The target was a Tudor-knot domain-containing protein from Strongyloidea, possibly represented here by a single domain. Its site was a surface of strands, loops and short helices, rich in aromatic and basic side chains. The binder was an antibody Fv. All structures and binding effects described here came from prediction, and none was measured.

Target sequence: MGAKKDMKKYEVNEKVLCKHGQYYYEAKIIEIAEEDGETVYIVHYQGWHKRYDERITASETAEMFLPFTEENVARCKVGLVTFVIM

Starting design: VH: EVQLVESGGDLVKPGGSLKLSCAASGFIPDPLSMSWVRQTPDKRLEWVATIILDDGETYYPDTVKGRFTISRDNAKNTLYLQMSSLKSEDTAMYYCTRGGPTGVGYTDTFDYWGQGTSVTVSS VL: NIMMTQSPSSLAVSAGEKVTMNCKSSQSLLFSNDGTNYLAWYQQKPGQSPKLLIYWASTRASGVPDRFTGSGSGTDFTLTISSVQTEDLAVYYCHQDYDGDYYTFGGGTKLEIK

Here is the predicted structure of the unmutated complex.
């Protein structure tokens, strides 16, 4: 079972692309918590109201986060990323 | 293309009830929220209800809280506004709106508006 | 609640002239965590529904001509039309969505073309 081998630790104020629905959006980790022995990241989507802030567990990050790179940001701004995740 | 079409506006007496509908289509991606915004005869805009599509949470200003209920039917992609205990100051053009931009970044801005449906509350 | 005040209430200019209108909020609309001002501008032409013009204080919505510029931060915001066209005849509204469970609009600025 290789599910945990790519778990990156993230820091407060680190930018990521975070999945919401079928798309990835610019987001920032604004808080890190521990719940039931697992790291939980609180993410804020850039320019979204704070009500949409999400709690992403460390084990979820492989699916929910993409690297915040120029290439991936450009794909998200044109809405092309969704075809990859399916 | 995005389309929002309101219906159900009418002339009603004070104390009456009315249910507005908004048929929605063409959303890609689905919005984060949907809202009703009204424009009174003096041309002022007033937000009156929002529903958050993920969790169904609803929000209202004090002016309509307890009298208006926003709801939706996901199967029909239709938004509703149930209005009760109507007052003369509820007279307005009622617009259905979509919250959040389409796929670039989301906010609670109203990026698409329907044509409106007119409600008149008069004795 | 966040009060939104627009000025002037109306103005008239000739086509081709520069127009500036103002919007002031009773509280800061700048969210420090993301550096975003949660302020939008809407245009409503006669007989039409409002249309989103600017969001996040300075970002033009899709299809909005570049003669429209939003600026400002915190409590003071400006909409500028660099060279007014006849089709810009409208009422312009500002709107805050910083307070996520209570949204408010300014009273509008009516732009007329001489």
């Amino acid at each position: 079972m290789g599910a945990k081998k790519d778990m990156k630790k993230y820091e407060v104020n680190e930018k990521v692309l975070c999945k919401h629905g079928q798309y990835y959006y610019e987001a920032k980790i604004i808080e890190i918590a521990e719940e039931d022995g697992e790291t939980v990241y609180i993410v804020h989507y850039q320019g979204w109201h704070k009500r949409y802030d999400e709690r992403i567990t460390a084990s979820e990050t492989a699916e929910m986060f993409l690297p915040f790179t120029e290439e991936n940001v450009a794909r998200c701004k044109v809405g092309l990323v969704t075809f990859v995740i399916m | 293309e995005v389309q929002l079409v309101e219906s159900g506006g009418d002339l009603v007496k004070p104390g009456g009830s009315l249910k507005l509908s908004c048929a929605a289509s063409g959303f890609i991606p689905d919005p984060l929220s949907m809202s009703w915004v009204r424009q009174t005869p003096d041309k002022r805009l007033e937000w009156v209800a929002t529903i958050i599509l993920d969790d169904g949470e609803t929000y209202y200003p004090d002016t309509v809280k307890g009298r208006f209920t926003i709801s939706r039917d996901n199967a029909k992609n239709t938004l509703y506004l149930q209005m009760s205990s109507l007052k003369s100051e509820d007279t307005a053009m009622y617009y259905c709106t979509r919250g959040g931009p389409t796929g670039v970044g989301y906010t609670d801005t109203f990026d698409y508006w329907g044509q409106g449906t007119s409600v008149t509350v008069s004795s | 609640n966040i009060m939104m005040t627009q000025s002037p209430s109306s103005l008239a200019v000739s086509a081709g002239e520069k127009v500036t209108m103002n919007c002031k909020s009773s509280q800061s609309l700048l969210f420090s965590n993301d550096g975003t001002n949660y302020l939008a501008w809407y245009q409503q032409k006669p007989g039409q529904s409002p249309k989103l013009l600017i969001y996040w204080a300075s970002t033009r919505a899709s299809g909005v001509p570049d003669r429209f510029t939003g600026s400002g931060s915190g409590t003071d915001f400006t909409l500028t039309i660099s060279s007014v066209q006849t089709e810009d005849l409208a009422v312009y509204y500002c709107h805050q969505d910083y307070d996520g469970d209570y949204y408010t609009f300014g009273g509008g600025t009516k732009l007329e073309i001489k």

Numbering is sequential along each chain and follows no antibody scheme. Binder residues carry VH or VL, and residues without a prefix belong to the target.

At the start, VH L32 and VH Y106 lay against W48, and VH D108 formed a salt bridge with R51. VL CDR1 followed the stretch from H44 to W48, with VL D34 hydrogen-bonded to H44 and the G47 backbone. Each step modified the running best, initially this design.

Step 1, VH G105->N + VL F31->L + VL Y98->L, left predicted binding about unchanged and was not kept. The leucine at VL 31 only grazed H44, where phenylalanine had packed, and VL L98 lacked the earlier backbone hydrogen bond to H49. VH N105 found no steady partner. The lost contacts appeared dispensable in this combination.

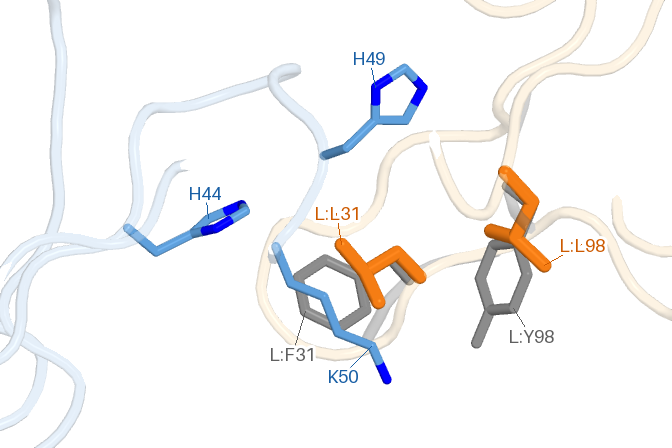
VL F31->L and VL Y98->L near H44, H49 and K50, with old side chains gray, new ones orange and target residues blue. The close-ups each come from a single predicted structure, whose polar contacts are dashed; only those that persist from model to model count as bonds in the text.

In step 2, VH L32->H + VL D99->H + VL Y103->E was predicted to weaken binding and was dropped. The complex could not be modelled reliably, so the new contacts were unknown. VH L32 had packed against W48 and Y52, VL Y103 had hydrogen-bonded to R51, and VL D99 had brushed H49. A polar histidine may have suited the aromatic patch less than leucine.

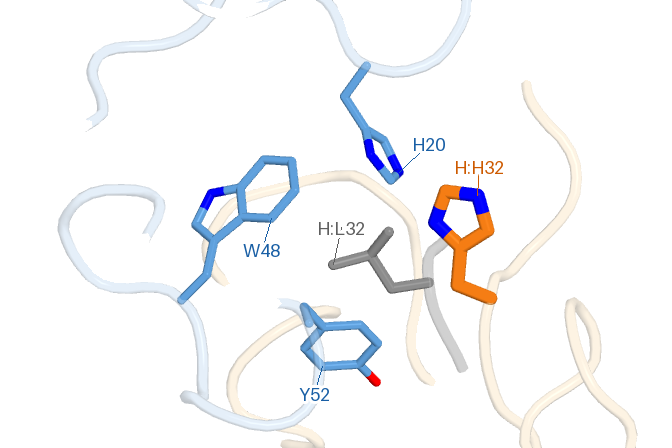
VH L32->H beside H20, W48 and Y52.

With VH D108->E + VL W56->Q, step 3 performed much like the running best in silico and was set aside. The longer acid preserved the salt bridge to R51 and hydrogen bond to Y52, and added packing against both and H49. Glutamine gave up the tryptophan's packing and hydrogen bond at G47. Gain and loss may have cancelled.

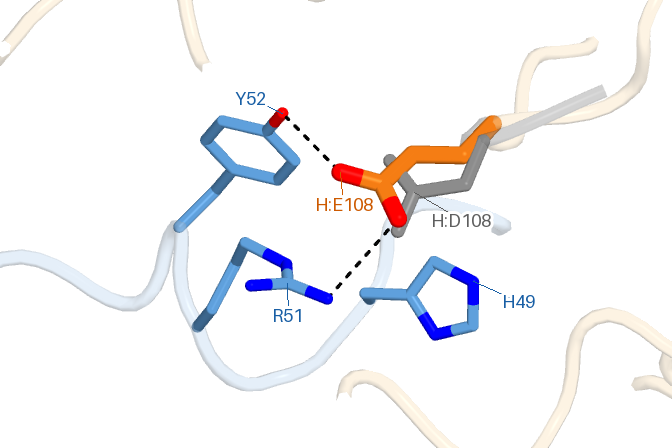
VH D108->E among H49, R51 and Y52.

Step 4 introduced VL F31->W + VL G100->L, with no clear change in predicted binding, and was not retained. Tryptophan reached K50 as well as H44, and leucine packed against R51 while keeping the backbone hydrogen bond there. VH Y106, however, came away from Y25. The extra bulk fitted without evident benefit.

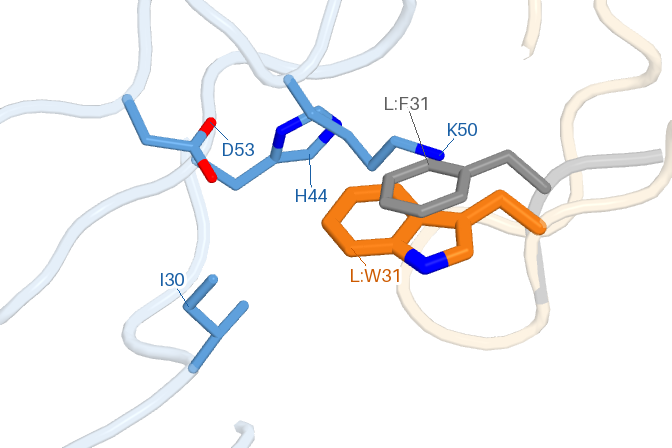
VL F31->W with I30, H44, K50 and D53.

The modelled interaction got weaker in step 5, VH Y106->F + VL D34->S, which was discarded. No dependable binding geometry emerged. VH Y106 had rested on Y25 and W48, and VL D34 had hydrogen-bonded to H44, Q46 and G47. Serine, shorter and uncharged, plausibly could not sustain that network, although the missing tyrosine hydroxyl may also have mattered.

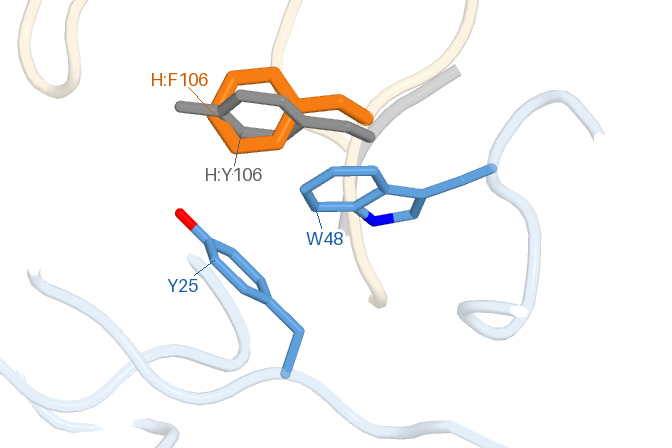
VH Y106->F beside Y25 and W48.

Step 6, VH L32->Y + VL D101->G, underperformed in silico and was rejected. Its placement on the target was also uncertain. VL D101 had only skimmed R51, whereas VH L32 had packed against W48 and Y52. Together with step 2, this hinted that rings fitted there less well than leucine, though neither step isolated the position.

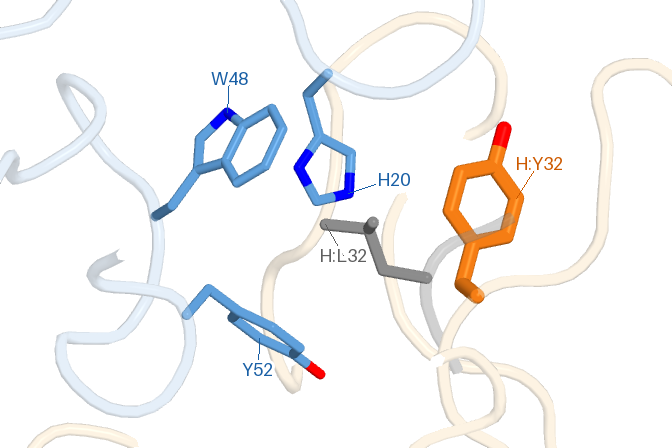
VH L32->Y with H20, W48 and Y52.

For step 7, VH P29->E + VH G105->M, predicted binding was essentially unchanged, and the starting design stayed. Glutamate kept the proline's packing on Y23 and added a hydrogen bond to Y25, while methionine made only marginal contact. Possibly offsetting the gain, VH Y106 lost its packing on W48 and VH D108 its salt bridge to R51.

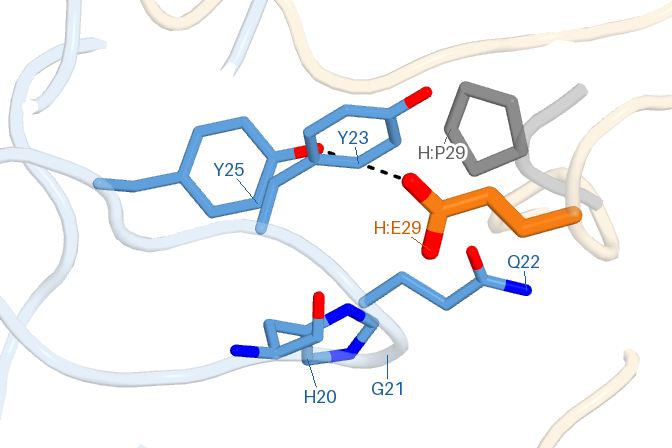
VH P29->E near Q22, Y23 and Y25, with the old binder superimposed on the new pose.

Step 8 tried VH Y106->L + VL D101->E, which made little difference in silico and was not adopted. Leucine lost the tyrosine's hold on Y25 and W48, but VH G105 hydrogen-bonded to W48 through its backbone and VH T107 packed against it. These neighbours seemed to compensate. The acid at VL 101 remained at the fringe of R51.

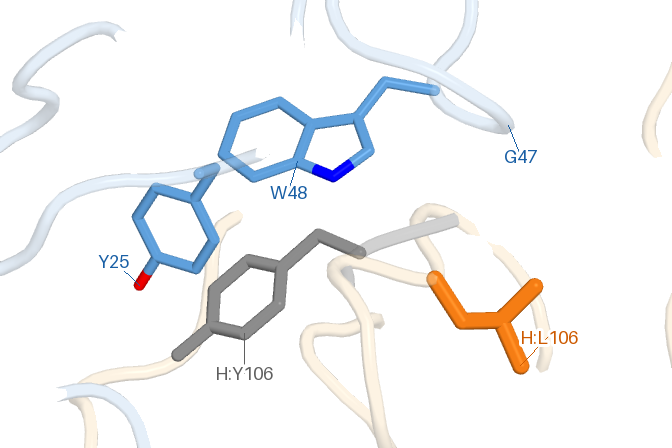
VH Y106->L near Y25, G47 and W48.

In step 9, VH D54->K + VH T109->S + VL T36->I was predicted to strengthen binding and became the running best. VH D54 had hardly reached H20, whereas the long, positive lysine formed a salt bridge with target E54. VL I36 still packed on G47 but lacked the threonine's hydrogen bond to Q46, and VH 109 had no steady contact either way. The charge pair was a plausible contributor, but the three substitutions were not separated.

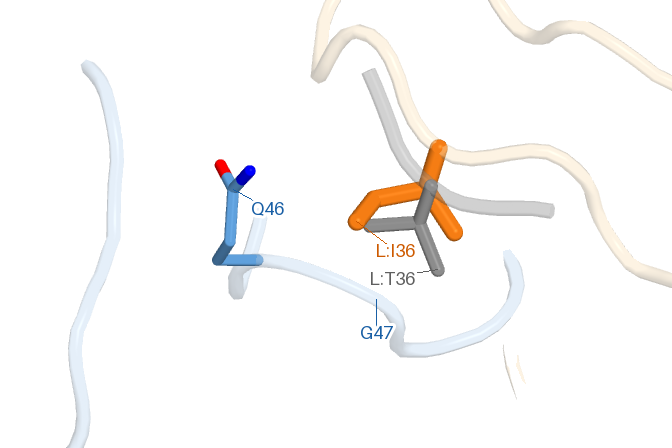
VL T36->I beside Q46 and G47.

Predicted binding was reduced by step 10, VH I52->Q + VH P101->M + VL W56->L, so it was dropped. Glutamine still packed against R51, and methionine, like proline, made no stable contact. Leucine stayed on G47 without the tryptophan's hydrogen bond, and VH Y106 left Y25. Similar losses had been tolerated in steps 3 and 4, so the contacts did not fully explain the decline.

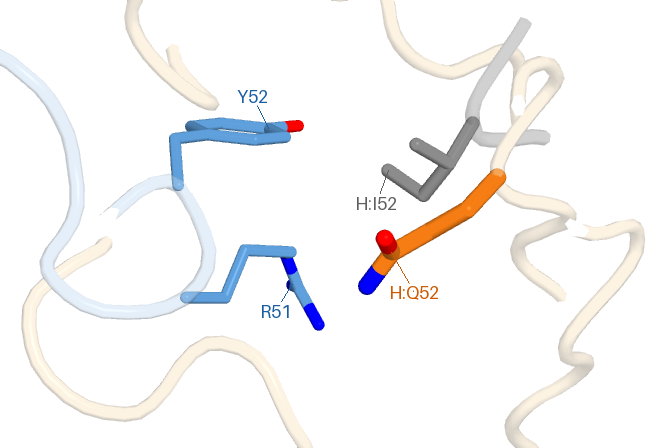
VH I52->Q with R51 and Y52.

Step 11, VH G103->D + VL F31->R + VL D34->T, was predicted to bind more weakly and was not kept. Threonine lost the aspartate's hydrogen bonds to H44, Q46 and G47. Arginine abandoned the phenylalanine's packing on H44 and K50, perhaps repelled by the lysine, and VH D103 only grazed K77. The Fv shifted, breaking the salt bridges to E54 and R51. As in step 5, replacing VL D34 accompanied a setback.

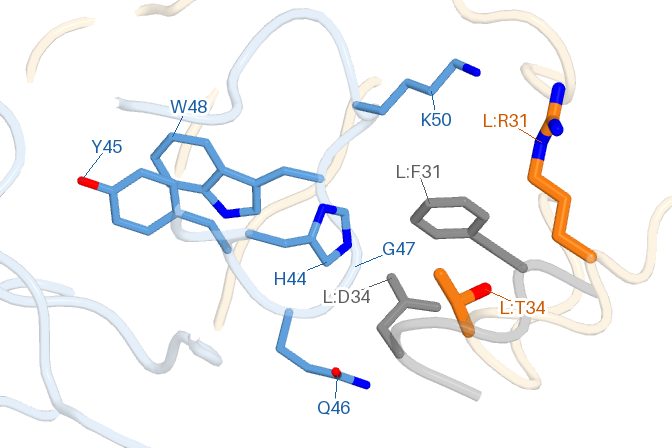
VL D34->T and VL F31->R near H44, Q46, G47 and K50.

With VH D111->Y + VL F31->E in step 12, the modelled interaction got much stronger, and this became the running best. Direct contacts explained little: VH 111 had no steady partner before or after, and glutamate merely brushed H44 and K50, where phenylalanine had packed. Elsewhere, VH P29 packed on Y23, VH Y59 packed on R51 and VH Y106 made a backbone hydrogen bond to W48, while VH D108 lost its salt bridge. An acid may have suited the surroundings of K50, or the tyrosine may have reshaped VH CDR3.

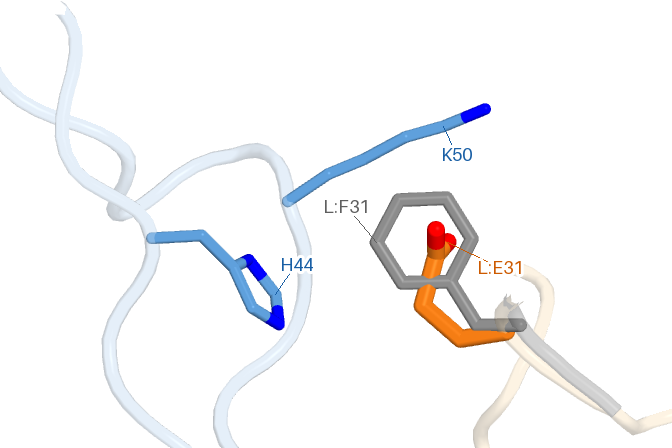
VL F31->E beside H44 and K50.

Step 13, VH G103->I + VL W56->T, underperformed the running best in silico and was discarded. Glycine had lain lightly against K77 and V78, and isoleucine packed on L80, but neighbouring VH V104 left K77. Hydrogen bonds from VH Y106 to W48 and VH D108 to Y52 disappeared, and threonine no longer held G47. A branched side chain may have displaced the VH CDR3 tip.

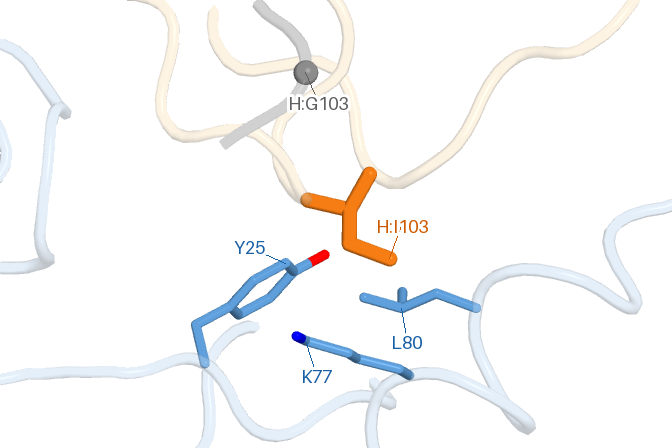
VH G103->I near Y25, K77 and L80, with the old binder superimposed on the new pose.

In step 14, VH P101->K + VH T102->V improved predicted binding and was carried forward as the running best. Proline had only skimmed V78. Lysine packed against Y23 and Y25 and hydrogen-bonded to the backbone of C76 and K77, while VH 102 remained without steady contact. VH K54 exchanged its salt bridge for the R51 backbone and packing on Y52. The methionine of step 10 had not engaged, suggesting that the lysine's amine mattered, although valine could have helped shape the loop.

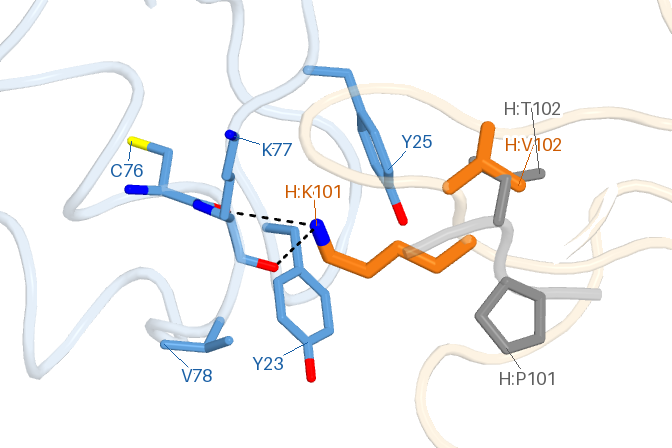
VH P101->K and VH T102->V with Y23, Y25, C76, K77 and V78.

Step 15, VH D30->T + VH G103->L + VL E31->R, was predicted to weaken binding greatly and was rejected. In the running best VL E31 now formed a salt bridge with K50, which arginine removed, probably adding repulsion. Leucine packed on K77, but VH K101 lost its hydrogen bond to that residue's backbone. VH T30 gave up only a faint contact with Q22.

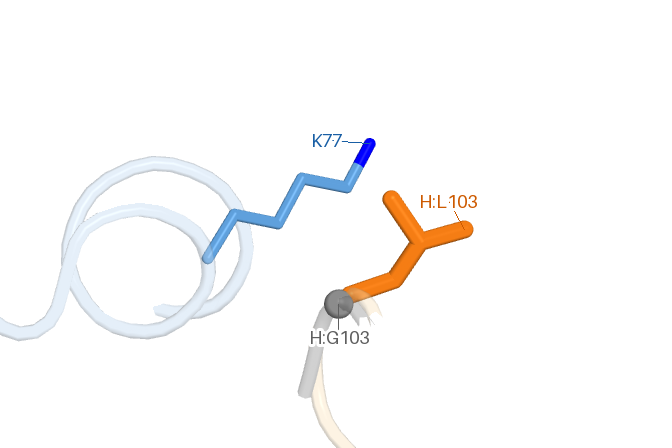
VH G103->L beside K77.

The design from step 16, VH G103->L + VH Y106->F, was predicted to bind more weakly and was also dropped. Phenylalanine reproduced the tyrosine's contacts with Y25 and W48. Leucine again met K77, while VH K101 left Y25 and VH K54 returned from R51 and Y52 to E54. Crowding by leucine was a plausible cause. The decline was smaller than in step 15, consistent with an added cost from the arginine there.

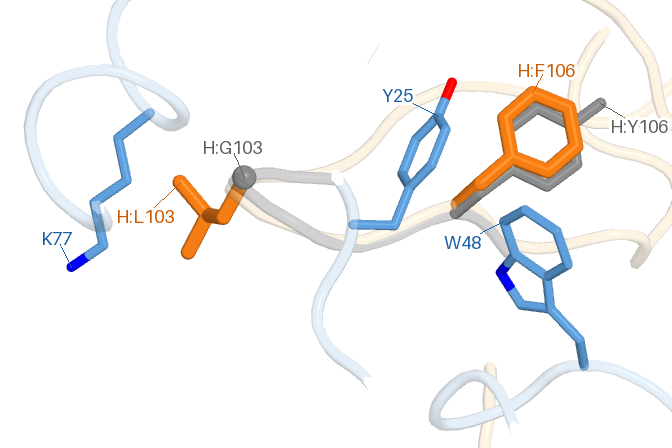
VH Y106->F and VH G103->L with Y25, W48 and K77.

Step 17, VL E31->D + VL I36->V, left predicted binding about level and was not adopted. The shorter acid lost the salt bridge to K50, and valine packed on G47 instead of Q46. VL D101 also lost its salt bridge to R51. Negative charge at VL 31 therefore seemed to matter more than an exact pairing.

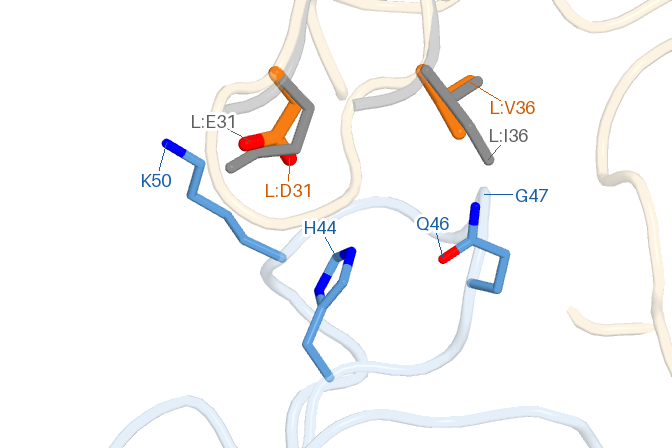
VL I36->V and VL E31->D near H44, Q46, G47 and K50.

In step 18, VH P29->L + VL I36->W + VL Y38->F reduced predicted binding and was not kept. Leucine stayed on Y23, and tryptophan covered G47 as well as Q46. Phenylalanine extended its packing to H49 but lacked the hydroxyl that had bonded to the W48 backbone. VH L32 and VH K54 also lost hydrogen bonds to Y52 and R51. Added packing apparently did not repay these polar losses.

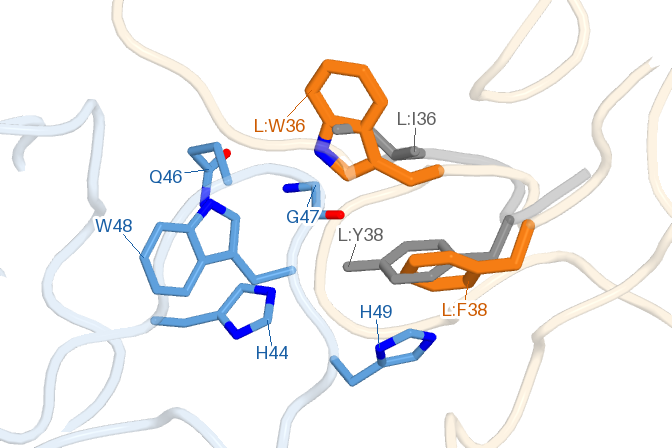
VL Y38->F and VL I36->W with Q46, G47, W48 and H49.

The best design overall came from step 14. It carried VH D54->K + VH P101->K + VH T102->V + VH T109->S + VH D111->Y + VL F31->E + VL T36->I, had a confidently modelled interface, and was predicted to bind much more tightly than the start.

Final design: VH: EVQLVESGGDLVKPGGSLKLSCAASGFIPDPLSMSWVRQTPDKRLEWVATIILKDGETYYPDTVKGRFTISRDNAKNTLYLQMSSLKSEDTAMYYCTRGGKVGVGYTDSFYYWGQGTSVTVSS VL: NIMMTQSPSSLAVSAGEKVTMNCKSSQSLLESNDGINYLAWYQQKPGQSPKLLIYWASTRASGVPDRFTGSGSGTDFTLTISSVQTEDLAVYYCHQDYDGDYYTFGGGTKLEIK

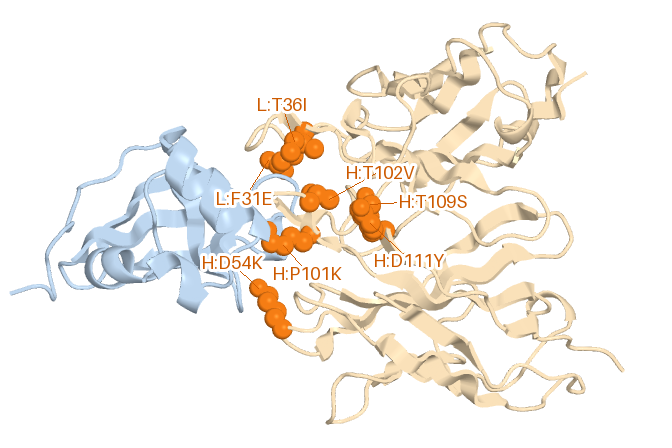
The whole final complex, with the target pale blue, the binder pale orange and side chains differing from the start as orange spheres.

The predictions favored a binder that covered the aromatic residues and hydrogen-bonded to the exposed backbone around them, though no substitution was tested alone. Aliphatic VH L32 packed on W48 and Y52, and VH Y106 on Y25 and W48, where leucine was tolerated when neighbours took over. Lysine at VH 101 bridged Y23 and Y25 to the backbone of C76 and K77, with small hydrophobic VH V104 against L17, V73, C76 and K77. Lysine at VH 54 suited R51, Y52 and nearby E54. On the other chain, the favored residues were an acid at VL 31 near K50, aspartate at VL 34 for H44 to G47, a modest aliphatic side chain at VL 36, and tyrosine at VL 38 for the W48 backbone.

The predictions argued against arginine at VL 31, rings at VH 32, small neutral replacements for VL D34, and filling in VH G103, where every side chain tried came with weaker modelled binding. Extra packing seldom helped when existing hydrogen bonds were lost.